The target was a KTSC domain-containing protein from Verrucomicrobiales.

Target sequence (residues cited without a prefix): MNTKQIHQWRASAAINSDASELALQFTDGTQGVFKNLPPMRLAALVAVLESSQRAFVTLDGSNQPWISNAPNAPGE

Starting antibody Fv (heavy chain H: and light chain L:, each numbered sequentially): VH: EVQLQQSGAELVRAGSSVKMSCKASGYTFTDFAMNWVKQRPGQGLEWIGYISAYFGSTKYNEKFKGKTTLTVDKSSSTAYMQLRSLTSEDSAVYFCARVLKQDEPTGFAYWGQGTTLTVSS VL: DIQMTQTTSSLSASLGDRVTISCRASQDISNYLNWYQQKPDGTVSLLIYYASKLASGVPSRFSGSGSGTDYSLTISNLEQEDIATYFCQQSRSLPWTFGGGTKLEIK

Here is the predicted structure of the unmutated complex.
Amino acid sequence: MNTKQIHQWRASAAINSDASELALQFTDGTQGVFKNLPPMRLAALVAVLESSQRAFVTLDGSNQPWISNAPNAPGE
Amino acid sequence: EVQLQQSGAELVRAGSSVKMSCKASGYTFTDFAMNWVKQRPGQGLEWIGYISAYFGSTKYNEKFKGKTTLTVDKSSSTAYMQLRSLTSEDSAVYFCARVLKQDEPTGFAYWGQGTTLTVSS
Amino acid sequence: DIQMTQTTSSLSASLGDRVTISCRASQDISNYLNWYQQKPDGTVSLLIYYASKLASGVPSRFSGSGSGTDYSLTISNLEQEDIATYFCQQSRSLPWTFGGGTKLEIK
């Protein structure tokens, strides 16, 4: 269980403040809602999510999470 | 403190419908899906399905498709389960439950107290 | 669907005993195995998740072990409050499924 497939996602950013969030729903019935992401990080994550019909959250060898368009962490 | 408070016991006639509730407190309701579990005497526990409080989307165990409808009311932090066309097979205790952590399956750390449904013929 | 089997439906033991409850999956669940305690009043609580991780507030006399398809819950130094029914559950793939339960009684 190092990898979860994303079923759907929603990104929101406030027009008049720095508030933001990224919500992910996974195919295994779990979800994650990540709030107050730095704007550049949110933009990068959305770019990955939009780059493919399938996206995943994967843990690397240090247990750090990645959003990827492939079912494995970078360098694996 | 995370709490899941379920509605009281129901006694209903066969053929009718029932809607029970699970009110969440102590956390941001939209951060987690709500799961529902059935327990018949002597038959153990069965997962019914979940509803994402954020997306409103549902996933049902095939055994409960057509029987069960899951909904949420974000403004009251309440999840609902409706059972239709009730039979004696639906007599059970029904639990709502939430996983321990976001984005990983870690078991159900928080359970409601259960709602007992008795279906009379 | 992944079937979960607890072959022992009830178990009698004495205070202070070490008790082991077994759980078997119909296929590899890669440690996505959780244990729950249901007290006689119907209250359900999480004891162990991911095969061996102790849930918050659970006494250290509870432990989980196993891998692949075979898992166990061990209760050391059995206490009166441990009278309950114990369920395993897999969280590897939907639908989530539970074992049939093992009722623990004190002699």

All structures, and all gains, losses and neutral effects, were computed estimates rather than measurements.

The first variant was H:p.Tyr54Leu/H:p.Asp103Gly/H:p.Glu104Arg. In CDR-H2, H:Tyr54 lay against Arg10, Glu21, Ala23 and Val33 and hydrogen-bonded to Glu21. In CDR-H3, H:Asp103 touched Phe26 and made backbone hydrogen bonds to Lys4 and Gln31, while H:Glu104 grazed Lys4 and Thr30. The variant was predicted to be affinity-lowering. No reliable pose emerged, so the loss of the tyrosine ring was only one possible cause.

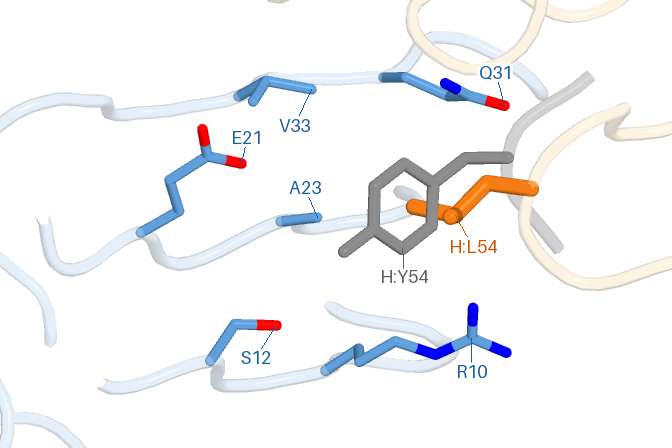
H:p.Tyr54Leu near Arg10, Glu21, Ala23 and Val33, with the old side chain gray, the new one orange and target residues blue. In every panel, a dashed line is a polar contact in that particular model; the description keeps to bonds found in a majority of the models.

H:p.Ser57Thr altered a CDR-H2 serine that hydrogen-bonded to Gln8 and Gln25. Following this mutation, the antibody was expected to bind about as tightly as the starting design, which remained the current lead. Threonine retained a hydroxyl and the bond to Gln25, suggesting that the bond to Gln8 was dispensable.

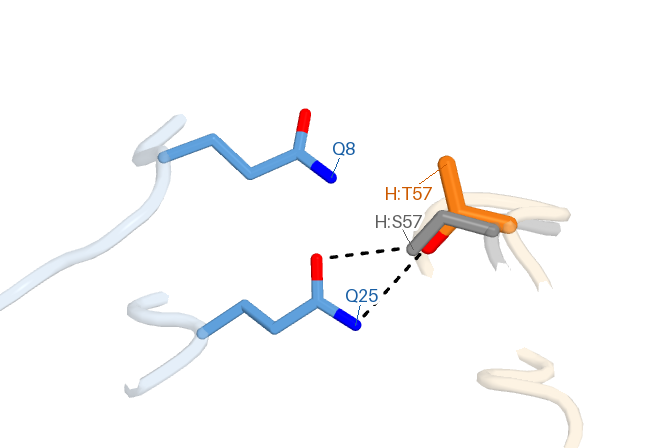
H:p.Ser57Thr beside Gln8 and Gln25.

H:p.Asp31Lys/H:p.Tyr50Ser/L:p.Tyr32Val involved CDR-H1, CDR-H2 and CDR-L1. H:Asp31 formed a salt bridge with Lys35 and a backbone hydrogen bond to Gln31, H:Tyr50 rested on Gly29, and L:Tyr32 touched Met1 and bonded to its backbone. When these mutations were made, predicted binding went down. The new contacts were uncertain, although a lysine facing Lys35 could have turned attraction into repulsion.

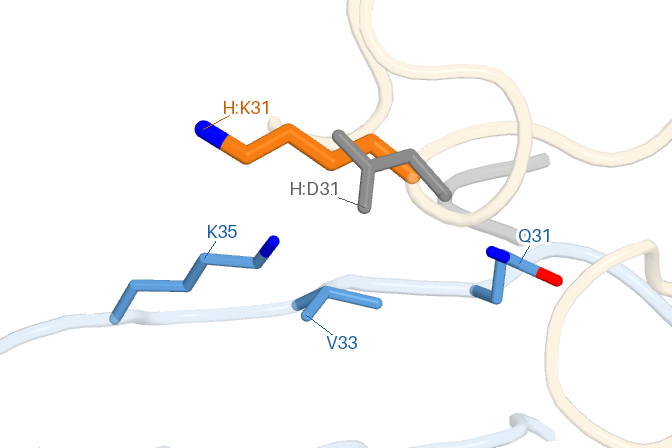
H:p.Asp31Lys with Gln31, Val33 and Lys35.

H:p.Gln102Lys/H:p.Asp103Gly changed neighbors in CDR-H3. H:Gln102 lay over Gly32 and hydrogen-bonded to the Val33 backbone, beside the contacts of H:Asp103 with Lys4, Phe26 and Gln31. The computation classed the pair as affinity-lowering. The antibody could not be placed with confidence. Losing the glutamine amide while adding a flexible glycine may have loosened the loop from this target strand.

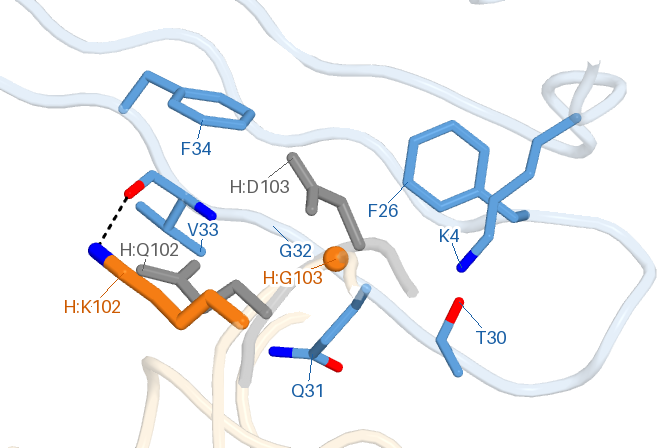
H:p.Gln102Lys/H:p.Asp103Gly near Lys4, Phe26 and the stretch from Thr30 to Phe34.

H:p.Tyr50Lys replaced only the CDR-H2 ring that rested on Gly29. After this change, the antibody was predicted to bind less tightly, and the starting design stayed in the lead. Its pose was unresolved, but glycine leaves the backbone exposed, and a flat ring probably covered that surface better than a charged, flexible chain.

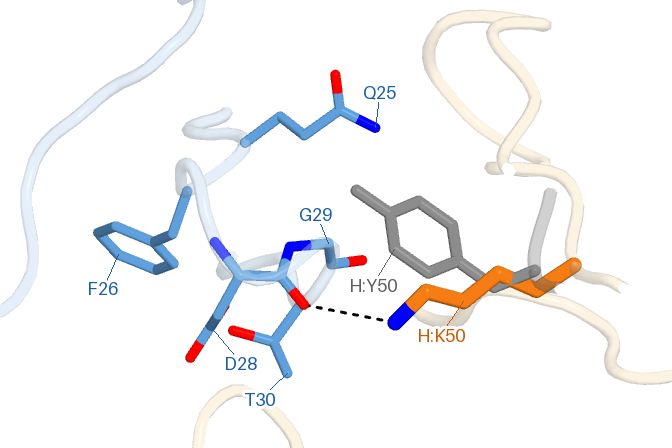
H:p.Tyr50Lys beside Asp28, Gly29 and Thr30.

H:p.Val99Ile enlarged a CDR-H3 residue that had no consistent target contact. With this mutation, modelled binding went up, and the variant became the current lead. Isoleucine just reached Thr30, and H:Tyr54 gained a backbone hydrogen bond to Arg10. The extra methyl group may have adjusted how the loops sat, since so light a contact explained little.

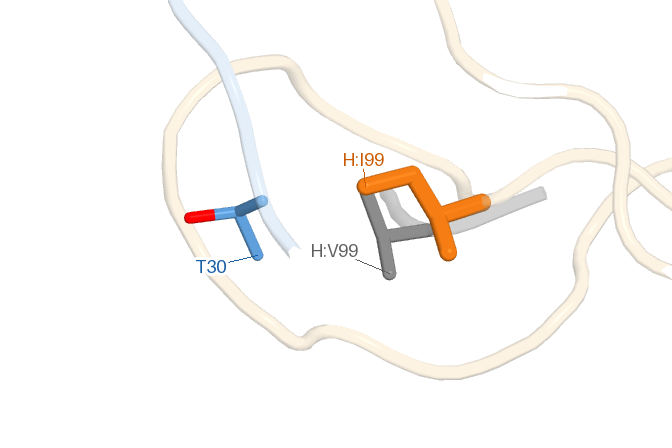
H:p.Val99Ile next to Thr30.

Next came H:p.Tyr54Asp/H:p.Phe55Ser/H:p.Asp103Arg. H:Tyr54 covered the patch around Arg10 and Glu21, H:Phe55 spanned the strand segments Gln8 to Arg10 and Ala23 to Gln25, and H:Asp103 sat against Phe26. The variant was predicted to be strongly affinity-lowering. It had no dependable pose. Stripping both rings from CDR-H2 plausibly removed much of the buried surface, though the arginine could also have contributed.

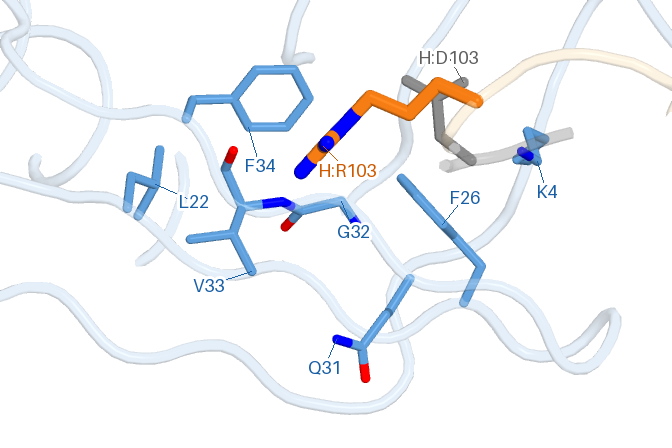
H:p.Asp103Arg laid onto the earlier design's pose, near Lys4, Phe26 and Phe34.

H:p.Asp103Leu changed that aspartate alone, with its side chain on Phe26 and its backbone bonded to Lys4 and Gln31. Following the mutation, the antibody was expected to bind more tightly, and it became the current lead. Leucine nestled against Phe26, Phe34 and Pro65, kept the backbone bonds and added another to Thr30, while H:Glu104 came to rest on Leu59. This hydrophobic patch likely preferred leucine to a similarly sized carboxylate, which is costly to remove from water.

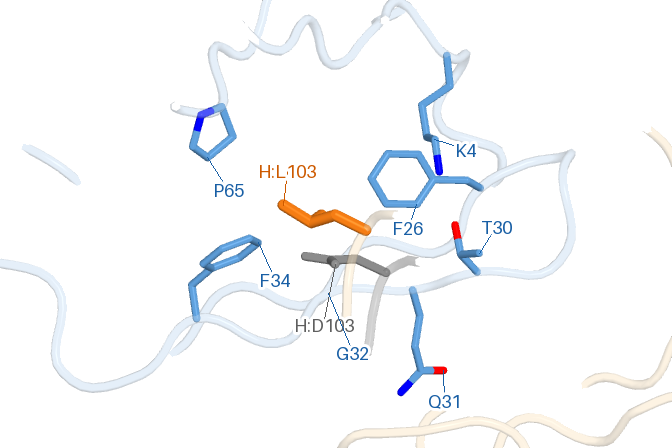
H:p.Asp103Leu among Phe26, Phe34 and Pro65.

In H:p.Gly56Leu/H:p.Ser57Thr/L:p.Trp96Lys, the CDR-H2 glycine had no lasting contact, the serine bonded to Gln8 and Gln25, and the CDR-L3 tryptophan brushed Asp28 and Gly29. When all three were changed, computed binding went up, and all were carried forward. H:Leu56 found no stable partner, H:Thr57 bonded to Gln25, and L:Lys96 only grazed Asp28. Elsewhere, H:Thr28 gained a hydrogen bond to Lys35 and H:Leu103 lost its bond to Thr30. A positive charge near Asp28 might have helped, but the contacts singled out no mutation.

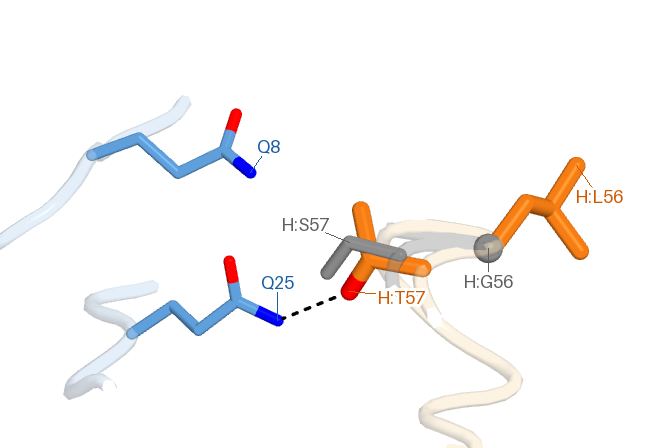
H:p.Gly56Leu/H:p.Ser57Thr with Gln8 and Gln25.

H:p.Leu103Lys/L:p.Tyr32Asn replaced the leucine on Phe26, Phe34 and Pro65, along with a CDR-L1 tyrosine that by then lacked a regular contact. After these mutations, the antibody was predicted to bind far less tightly. H:Lys103 retained only Phe34, and L:Asn32 did not engage the target. The H:Thr28 bond to Lys35 and the packing of H:Pro105 against Thr30 also disappeared. A charge in the hydrophobic patch was the likelier cause.

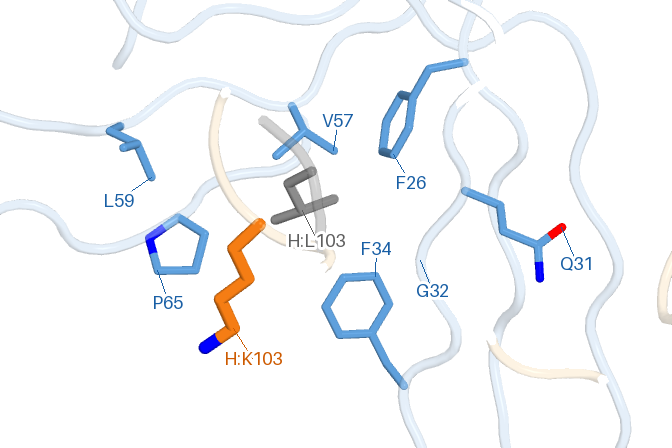
H:p.Leu103Lys with Phe26, Phe34 and Pro65.

L:p.Tyr32Asn/L:p.Ala55Gln changed CDR-L1 and CDR-L2 residues, neither in steady contact with the target. This variant was computed to be affinity-enhancing and became the current lead. Neither new residue engaged the target, so the effect was presumably indirect. H:Glu104 gained a hydrogen bond to Asn63 and H:Pro105 shifted from Thr30 to Asn2, while the bonds from H:Thr28 to Lys35 and from H:Leu103 to Gln31 were lost. Tolerance of L:Asn32 here further implicated H:Lys103 in the preceding variant.

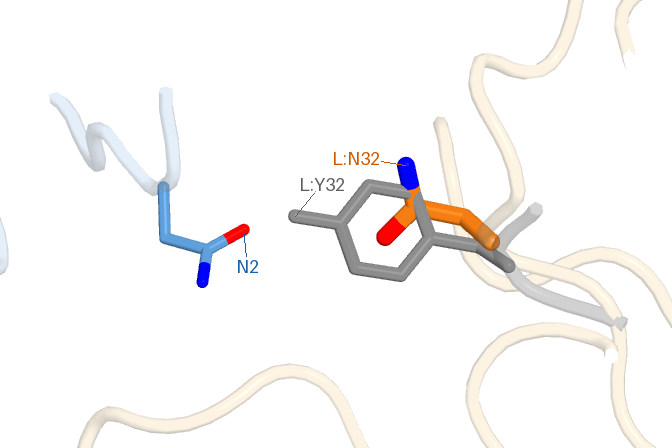
L:p.Tyr32Asn with the target's Asn2.

H:p.Tyr54Trp/H:p.Phe55His/H:p.Leu103Thr exchanged the rings lying across the strands around Arg10 and Ala23, together with the leucine on Phe26, Phe34 and Pro65. With these mutations, predicted binding fell sharply. No trustworthy pose was found. The new rings may have fitted poorly, or the shorter, more polar threonine may have left the hydrophobic patch underfilled.

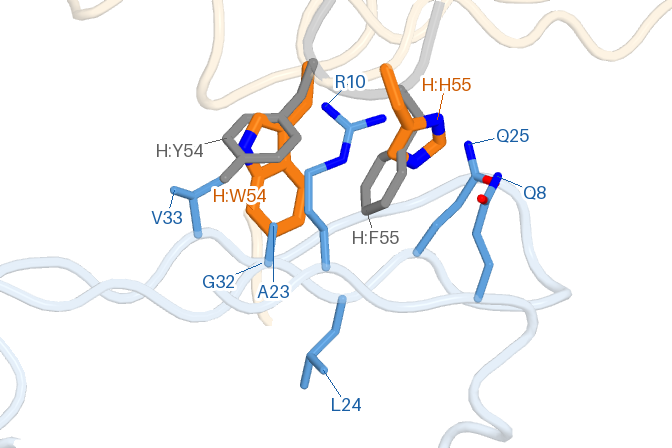
H:p.Tyr54Trp/H:p.Phe55His laid onto the earlier design's pose, near Gln8, Arg10, Ala23 and Gln25.

H:p.Ala33Thr/H:p.Ile99Val changed a CDR-H1 alanine that skimmed Gly29 and Gln31 and reverted the isoleucine, which by then lay against Thr30. Following both mutations, the antibody was expected to bind more tightly, making it the current lead. H:Thr33 hydrogen-bonded to the Gly29 backbone and leaned on Gln31, H:Val99 still reached Thr30, and H:Gln102 gained a backbone bond to Lys4. The threonine contacts offered a plausible explanation, although neither mutation was tested alone.

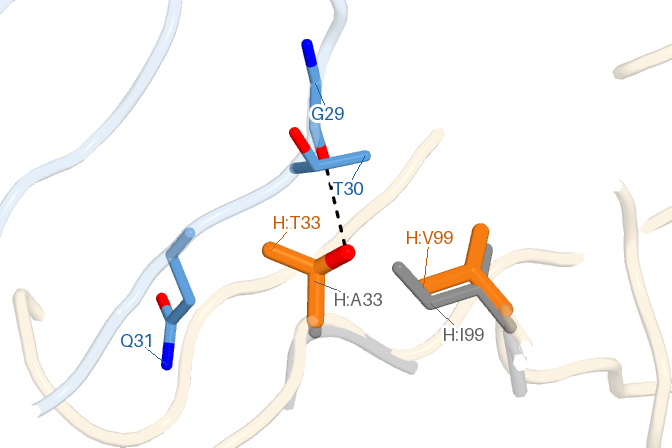
H:p.Ala33Thr/H:p.Ile99Val beside Gly29, Thr30 and Gln31.

In H:p.Asp31Leu/H:p.Pro105Ser/L:p.Ser91Ile, the aspartate paired with Lys35, the CDR-H3 proline touched Asn2, and the CDR-L3 serine brushed Asp28. The variant was predicted to be affinity-lowering. H:Leu31 kept the backbone bond to Gln31 and met Val33 but lost the salt bridge. H:Ser105 only grazed Asn2 and Lys4, and L:Ile91 had no lasting contact. Losing the charge pair or the proline's rigidity could have been responsible.

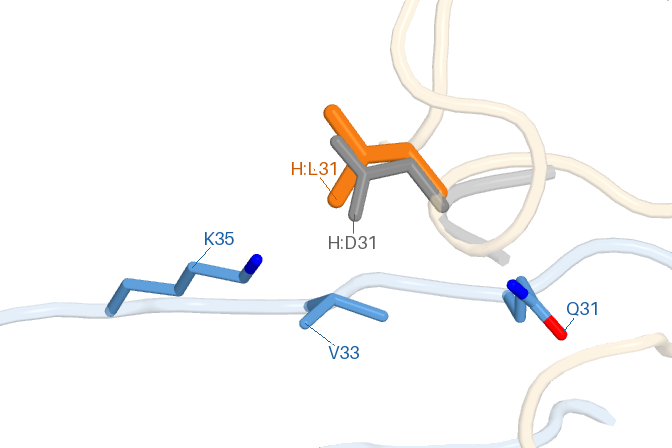
H:p.Asp31Leu with Gln31, Val33 and Lys35.

H:p.Thr33Tyr/H:p.Leu103Thr replaced the threonine that met Gly29 and Gln31 and the leucine on Phe26, Phe34 and Pro65. When both were changed, modelled binding dropped steeply. The pose was too uncertain to interpret. Tyrosine may have crowded a small site, and threonine at H:103 had again accompanied a large predicted loss.

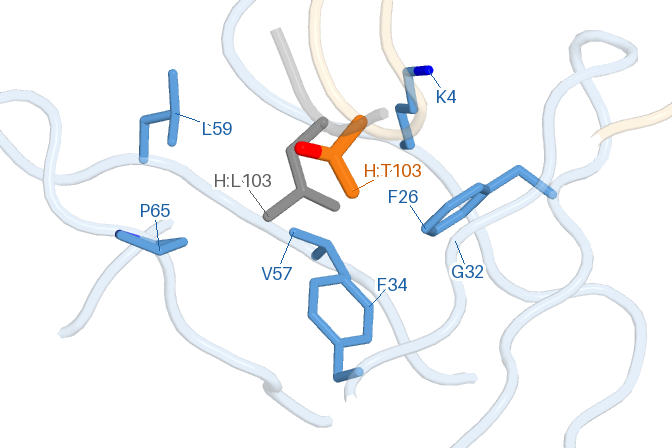
H:p.Leu103Thr near Phe26, Phe34 and Pro65.

The best design overall was therefore the lead obtained with H:p.Ala33Thr/H:p.Ile99Val. With H:99 restored to valine, it differed from the start by H:p.Ala33Thr/H:p.Gly56Leu/H:p.Ser57Thr/H:p.Asp103Leu and L:p.Tyr32Asn/L:p.Ala55Gln/L:p.Trp96Lys. Its interface was confidently modelled, and its predicted binding was far better than that of the starting antibody.

Final sequence: VH: EVQLQQSGAELVRAGSSVKMSCKASGYTFTDFTMNWVKQRPGQGLEWIGYISAYFLTTKYNEKFKGKTTLTVDKSSSTAYMQLRSLTSEDSAVYFCARVLKQLEPTGFAYWGQGTTLTVSS VL: DIQMTQTTSSLSASLGDRVTISCRASQDISNNLNWYQQKPDGTVSLLIYYASKLQSGVPSRFSGSGSGTDYSLTISNLEQEDIATYFCQQSRSLPKTFGGGTKLEIK

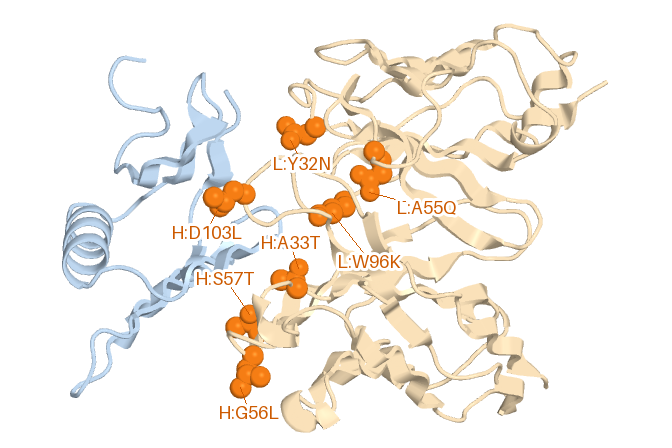
The final complex, with the target pale blue, the binder pale orange and side chains that differ from the start as orange spheres.

The predictions favored a binder whose heavy chain covered the target's strands. The clearest preference was for leucine at H:103, against Phe26, Phe34 and Pro65. The favored designs also kept tyrosine at H:54 and phenylalanine at H:55 over the surface around Arg10 and Ala23, and tyrosine at H:50 over Gly29. Polar residues completed the final interface: aspartate at H:31 for Lys35, small hydroxyl side chains at H:33, H:52 and H:57 for Gly29, Gln31 and Gln25 respectively, glutamine at H:102 for the Val33 backbone, and glutamate at H:104 for Asn63. The light chain contributed little direct contact beyond H:Tyr50's nearby partner in the interface, L:Leu94, which rested on Asp28.

The predictions argued against lysine at H:50. Less certainly, because these mutations came only in combinations, they also disfavored replacing the rings at H:54 and H:55, removing the acid at H:31, putting a bulky ring at H:33, and placing glycine, threonine or a positive charge at H:103.